How does a small helical protein grip a surface made largely of loops? At this site on a DUF2938 domain-containing protein from Rhodobacterales, backbone amides lie among prolines, leucines and charged side chains. A binder has to cover the greasy parts while repaying polar groups for the water they lose.

The target sequence: MDMDWTAIQQAALAGLIATGVIDLAGWARARWFGIIGPDWGLVGRWIWGLGVGRLVLRAQDKKTPAIPQERMLGWVFHYAVGIALALGFCGIDGFNWLTQPEPMVPTLYGLATVALPFCLMQPSLGAGFAARKTPNPTLARVNSLITHGVFGFGLYAGSLFLNLFQVGL

The starting minibinder, 66 residues long: MSEKMKEVKEAVLKYGNPDSPDYDRILELIDKVKDAEDLGQALALSFRGYQGNEDEILDLLEEEAK

Predicted complex (target, then binder):
């Protein structure tokens, strides 16, 4: 399979932009509605623990003092996943979402990626599949769906932005 | 009640599910905890950021309220 290096770079940039868009939307939800997203330091603590064979972050692990670089690790992981999802979209939809941007297919893809937090991240942080063990699973699920829908729309918006700076796209 | 435990109580009132069978018990136990800054941080994260477990919250509160 031959992938254009330029198209791969554009997909990675769109993923970076889309991740920035969900962070901005998350900040707005927290600022105006009090809806707080994940603690990225805790995500970093989880990732660090994987290196020593700890697959699930339990309550006592959440009580320990923060590791100085866990926030950085969590934020790096967050953006790495956003970039990886954009590249994965290329494997599914090819490169047309970059060259001929439209909002529907990327948004549907973004919504589908909610399976990752529901099936991997949330169980690993002790919240159970699809946040079933949290104090308010419905709120957690709705906010996850909103975030991933915004990510998918952010792929579209990122593609539009990149086309503004690239002649012939 | 410590400032952190006040934050926990506010989070339970804002994000908690009043229909949960543990809701009233959690609020009752929060009022009994005197000083628990590290516990308060763990509990606040459990009600915010969708990173918590209600059974773990209740177990932590039961132990600290003794």
């Amino acid at each position: 399979m031959d992938m254009d290096w330029t198209a791969i770079q554009q997909a990675a940039l769109a993923g970076l932009i889309a991740t920035g868009v969900i962070d901005l939307a998350g900040w707005a939800r927290a600022r105006w509605f009090g809806i707080i997203g994940p603690d990225w330091g805790l995500v970093g603590r989880w990732i660090w623990g994987l290196g020593v064979g700890r697959l699930v972050l339990r309550a006592q692990d959440k009580k320990t003092p923060a590791i100085p670089q866990e926030r950085m690790l969590g934020w790096v992981f967050h953006y790495a996943v956003g970039i990886a999802l954009a590249l994965g979209f290329c494997g599914i939809d090819g490169f047309n979402w970059l060259t001929q941007p439209e909002p529907m297919v990327p948004t549907l893809y973004g919504l589908a990626t909610v399976a990752l937090p529901f099936c991997l991240m949330q169980p690993s942080l002790g919240a159970g599949f699809a946040a079933r063990k949290t104090p308010n699973p419905t709120l957690a699920r709705v906010n996850s769906l909103i975030t991933h829908g915004v990510f998918g729309f952010g792929l579209y918006a990122g593609s539009l932005f990149l086309n503004l700076f690239q002649v012939g796209l | 009640m410590s400032e952190k435990m006040k934050e926990v109580k506010e989070a339970v009132l804002k994000y908690g599910n009043p229909d949960s069978p543990d809701y009233d018990r959690i609020l009752e136990l929060i009022d009994k905890v005197k000083d628990a800054e590290d516990l308060g941080q763990a509990l606040a994260l459990s009600f915010r950021g969708y990173q918590g477990n209600e059974d773990e919250i209740l177990d932590l509160l039961e132990e600290e309220a003794k």

Every structure and every shift in binding here comes from computation, not experiment. Each round changes the best design so far, and residues belong to the binder unless assigned to the target.

Problem 1. Is the Y50V+I57Q variant predicted to bind more strongly than the start?

Solution. No, more weakly, so the start stays. Loop position 50 trades a ring for a small branched chain, and position 57 in helix 4 turns polar. Neither design can be placed reliably on the target, so contacts cannot explain the difference.

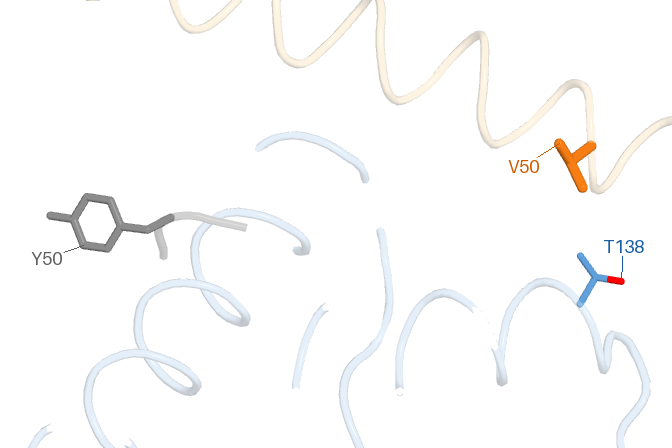
Y50V near target T138, with the old binder laid onto the new pose, the old side chain gray, the new one orange and the target blue. Each close-up shows one of several predicted models, with close polar atoms joined by dashes; the text counts only contacts that most of the models share.

Problem 2. Can F47I+E54A out-bind the start in the model?

Solution. No, it falls short and is set aside. Helix 3 loses an aromatic ring and helix 4 a negative charge, but again there is no dependable complex to interpret.

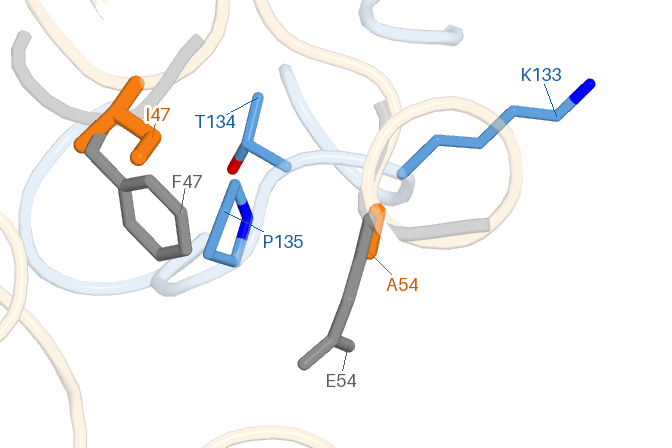
E54A and F47I beside target K133, T134 and P135.

Problem 3. Is Y50Q+E56D an upgrade for predicted binding?

Solution. Yes, a large one, and both changes carry forward. A defined pose appears, with Q50 hydrogen-bonding to target T134 and the N136 backbone while nestling against both residues and target P135, L139 and A140. D56 rests on target A59. Glutamine's flexible amide both donates and accepts hydrogen bonds, which plausibly suits this loop, though the round cannot separate the two changes.

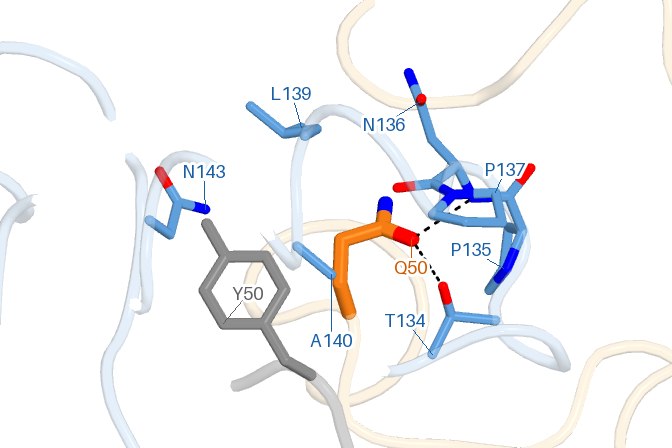
Y50Q among target T134, P135, N136, L139 and A140.

Problem 4. Would skipping F47Y+N53M mean missing a better predicted binder?

Solution. No, computed binding declines sharply, so we drop it. F47 lies on target P135, while N53 bonds to the target's G126 backbone and touches its K133. The variant has no trustworthy pose. Methionine cannot reproduce that hydrogen bond, and tyrosine's hydroxyl may lack a partner.

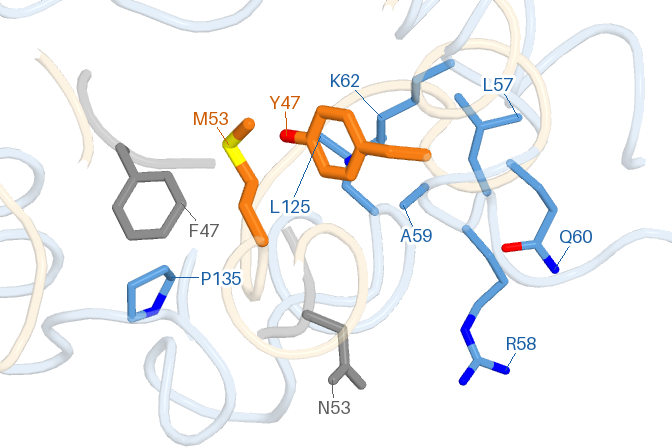
N53M and F47Y laid onto the earlier pose, with target A59, K62, L125 and P135.

Problem 5. Is Y15V+Q41F a stronger modelled binder than the best design so far?

Solution. No, far weaker, and its placement becomes uncertain. Y15 in helix 1 bonds to the target's F33 backbone and covers its G34, I35 and L139, whereas Q41 has no lasting contact. Valine's short reach and missing hydroxyl are plausible causes, though F41 may contribute.

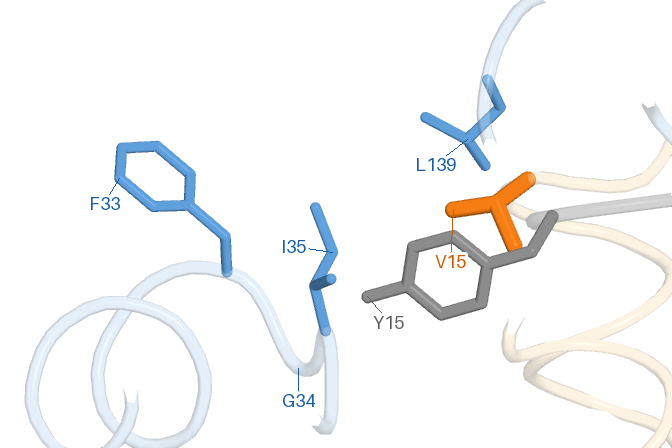
Y15V laid onto the earlier pose, beside target F33, G34, I35 and L139.

Problem 6. Can Q41Y+Q50F be expected to out-bind the best design so far?

Solution. No, it falls far short, with no settled pose. Q41 has no steady contact to lose, but phenylalanine cannot supply Q50's hydrogen bonds to target T134 and N136, which may explain the loss.

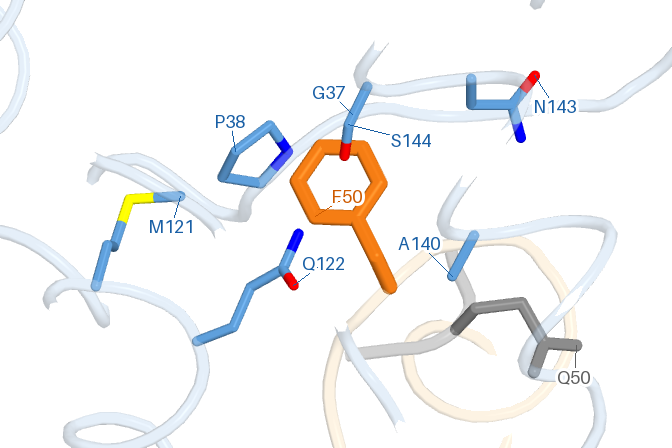
Q50F with target G37, P38, Q122 and A140.

Problem 7. Does the model rate A42N+Q50D an upgrade?

Solution. No, a steep downgrade, and the pose is unresolved. A42 makes no regular contact beforehand. Aspartate is shorter than Q50, is charged and has no side-chain donor, so it probably fits poorly between target T134 and N136.

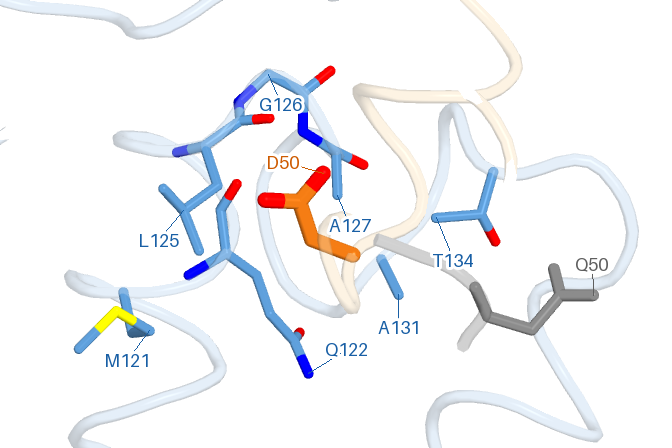
Q50D laid onto the earlier pose, near target L125, G126, A127 and T134.

Problem 8. If we leave out N17W+Q50S, do we miss a better predicted binder?

Solution. No, expected binding drops heavily and no clear pose remains. Loop residues N17 and Q50 both lean on target N136. Tryptophan may crowd that spot, while serine, although polar, may be too short to replace glutamine.

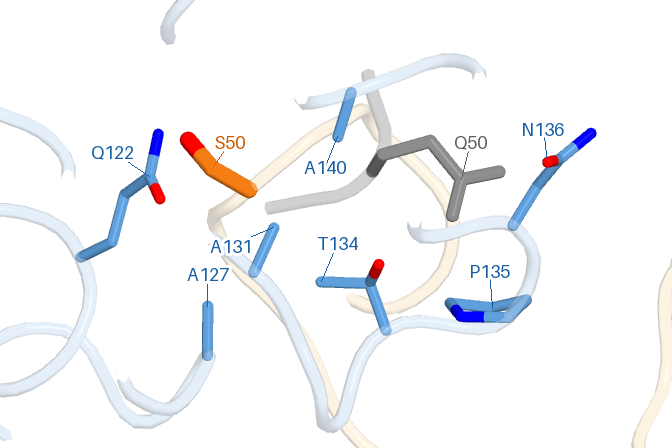
Q50S with target T134, P135, N136 and A140.

Problem 9. Is Q41Y+E54D computed to be a stronger binder?

Solution. No, about equivalent, so it is not adopted. Unlike the idle Q41, Y41 bonds to target D39 and meets target L42, T64 and P65, and D56 gains a bond to the target's A59 backbone. D54 keeps E54's backbone bond to target K133 but loses touch with target P135. Gains and losses may cancel. Since Y41 is tolerated here, Q50F looks the likelier culprit in round 6.

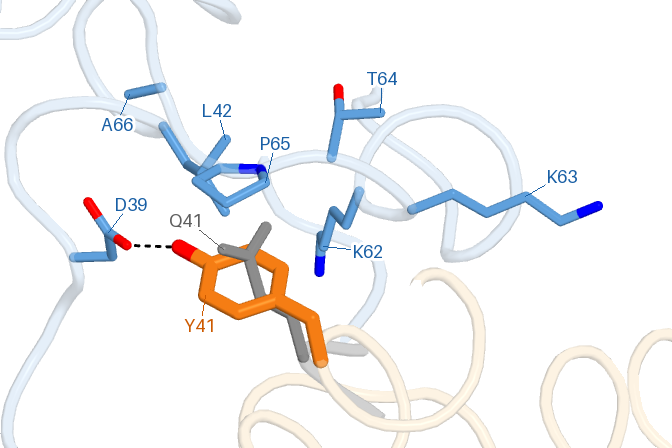
Q41Y among target D39, L42, T64 and P65.

Problem 10. Can K14T+F47S beat the best design so far in predicted binding?

Solution. No, it trails badly and has no reliable placement. K14 only grazes target F33, while F47 sits against target P135. Aromatic rings pair well with proline, so serine probably gives up a useful nonpolar contact.

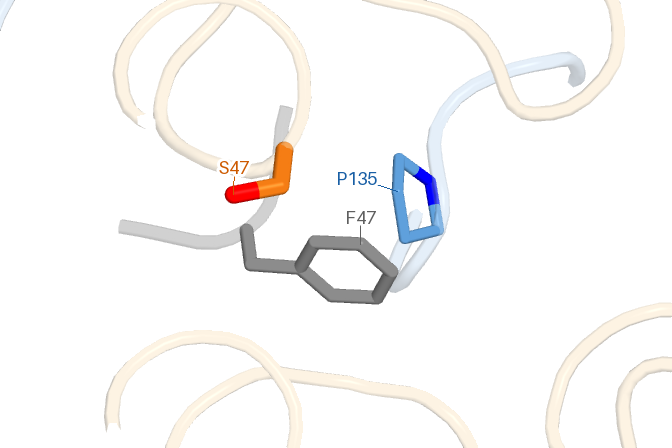
F47S beside target P135.

Problem 11. Is A42Y+G49N an upgrade in modelled binding?

Solution. Yes, a large one, and this becomes the best design so far. Y42 reaches target A59 and K62, where alanine holds nothing. G49 merely brushes target I36, but N49 bonds to the target's G37 backbone, a partner Q51 now gives up. L60 also meets target K63. Both changes plausibly fill unused space along helix 3, and neither can take sole credit.

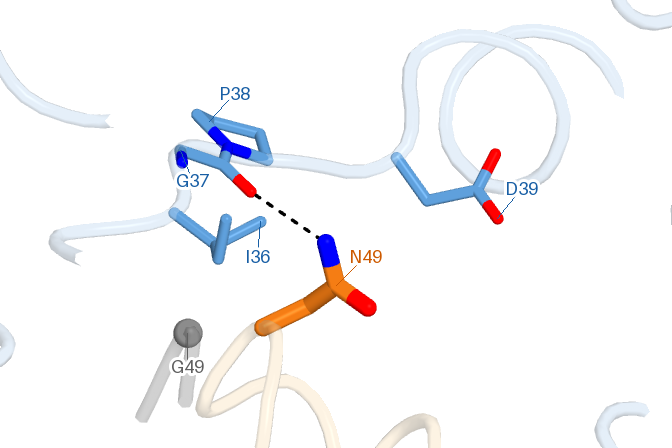
G49N beside target I36, G37, P38 and D39.

Problem 12. Would passing over G16L+Y42M cost us a better predicted binder?

Solution. No, modelled binding falls steeply and the pose becomes doubtful. G16 bonds through its backbone to target N136, perhaps using a loop shape that leucine resists. Methionine also removes the flat ring resting on target A59 and K62.

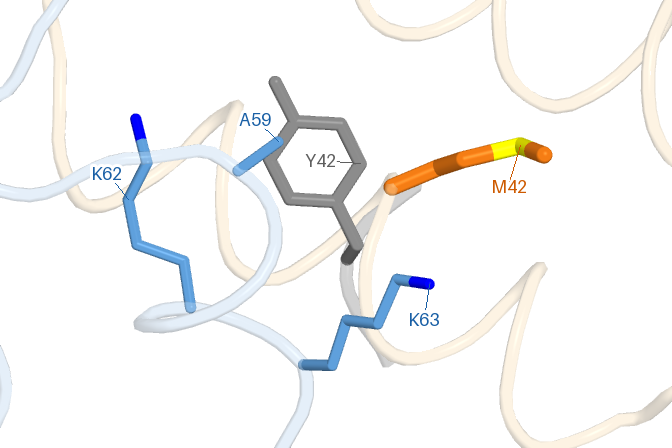
Y42M laid onto the earlier pose, by target A59, K62 and K63.

Problem 13. Is Y42E+Q50V expected to bind more strongly?

Solution. No, far more weakly, with no convincing pose. Glutamate might pair with target K62, but it lacks Y42's broad packing surface. Valine cannot form Q50's side-chain bonds to target T134 and N136. Either loss could be responsible.

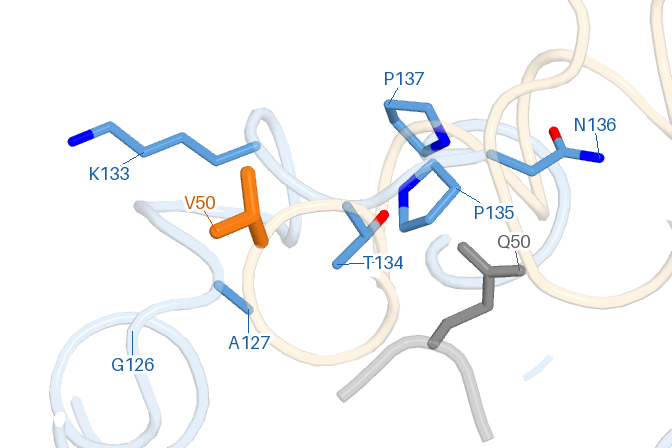
Q50V laid onto the earlier pose, near target K133, T134, P135 and N136.

Problem 14. Can Q51V+D56E out-bind the best design so far, as computed?

Solution. Yes, it can, and both changes are kept. V51 retains the backbone bond to target K62 and the contact with target L42, but sheds Q51's contacts with target P38 and D39, including a hydrogen bond. E56 only skims target A59, where D56 sits closely. Y15's packing against target G34, N53's bond to target G126 and L60's contact with target K63 also go. These losses do not explain the gain, though compact, nonpolar valine may suit the neighboring leucine. The return of E56 suggests that Q50 matters more in round 3.

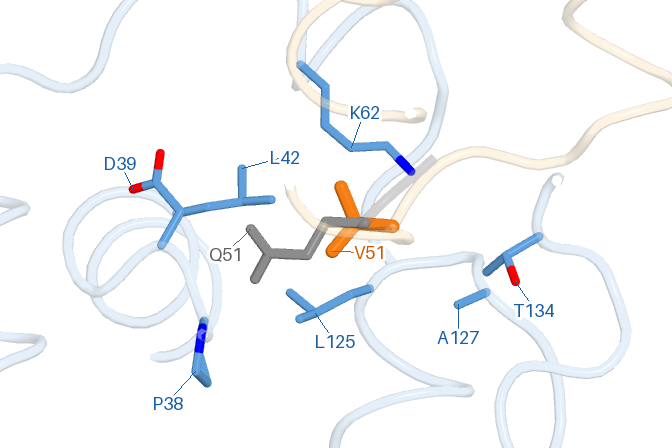
Q51V among target P38, D39, L42 and K62.

Problem 15. Does Q41L+Q50Y count as a predicted upgrade?

Solution. No, it is a severe downgrade with an uncertain pose. Q41 by now lies along target K63, T64 and P65, so leucine may disturb a useful contact. Tyrosine puts a rigid ring where Q50's amide bonds to target T134 and N136, probably a poor match.

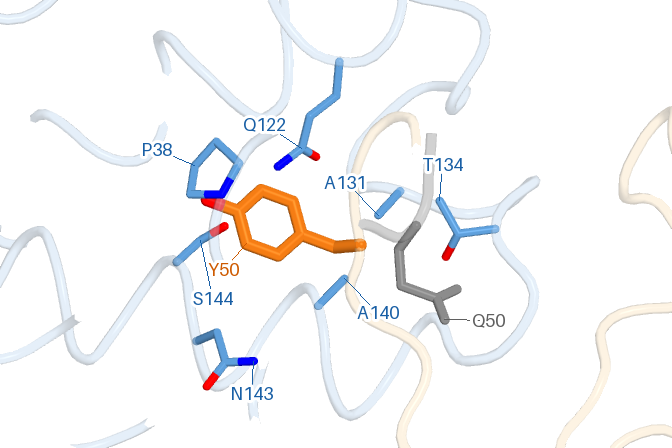
Q50Y with target P38, Q122, T134 and A140.

Problem 16. Would omitting S46P+E54Y mean overlooking a better modelled binder?

Solution. No, predicted binding declines greatly and no firm pose survives. S46 hardly reaches target P135, but proline could distort helix 3 right beside F47. Tyrosine may also unsettle E54's backbone bond to target K133 and its fit against target P135.

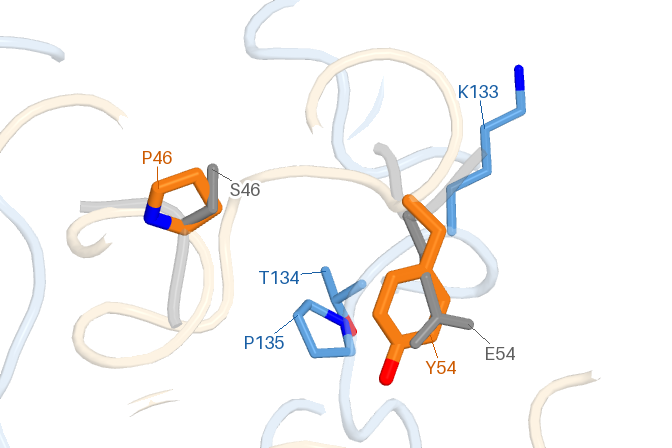
E54Y and S46P beside target K133, T134 and P135.

Problem 17. Is Y15M+Y42H a stronger binder in the prediction?

Solution. No, far weaker, so it is not kept. Y15 bonds to target G34 and N136 and covers target I36 and L139, whereas M15 only touches target I35 and L139. H42 keeps target K62 but loses target A59 and K63. D38 and Q41 also let go of target K63, and Q41 of target T64. New contacts from N49, N53 and E56 to target I36, G126 and A59, respectively, apparently cannot make up for the tyrosines.

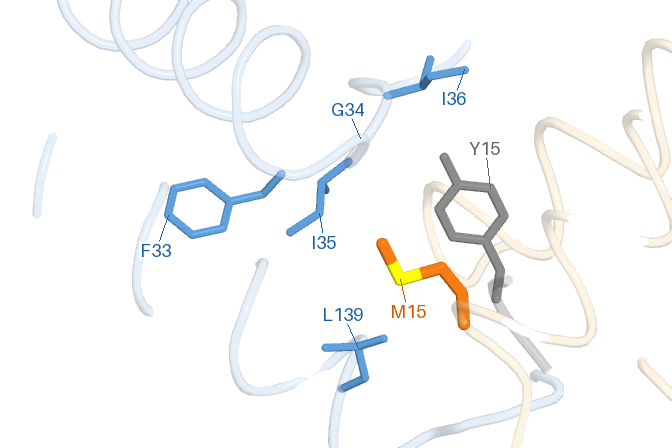
Y15M beside target F33, G34, I35, I36 and L139.

The best design overall comes from round 14. It carries A42Y+G49N+Y50Q+Q51V, with position 56 back at glutamate, and is predicted to bind far better than the start.

Its sequence: MSEKMKEVKEAVLKYGNPDSPDYDRILELIDKVKDAEDLGQYLALSFRNQVGNEDEILDLLEEEAK

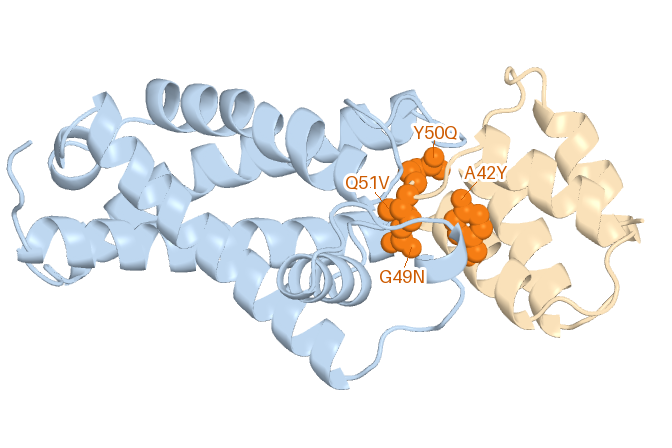
The final complex, with the target pale blue, the binder pale orange and side chains that differ from the start as orange spheres.

So what does this target want? The predictions favor amides that reach its loops: Q50 at target T134 and N136, and N49 at the target's G37 backbone. They favor aromatic rings around these, with Y15 on target I36 and L139, Y42 on target A59, K62 and K63, and F47 on target P135. Nonpolar L45 and V51 cover target L42, while the backbones of G16, V51 and E54 bond to target N136, K62 and K133, respectively.

The predictions disfavor every tested replacement of Q50, whether aromatic, branched, acidic or small, along with variants that shrink those rings, put proline in helix 3 or add bulk at positions 16 and 17. Because the changes come in pairs, each preference is an inference. Extra contacts alone do not ensure better predicted binding, and what seems to count is a side chain whose length and chemistry match its own patch of the target.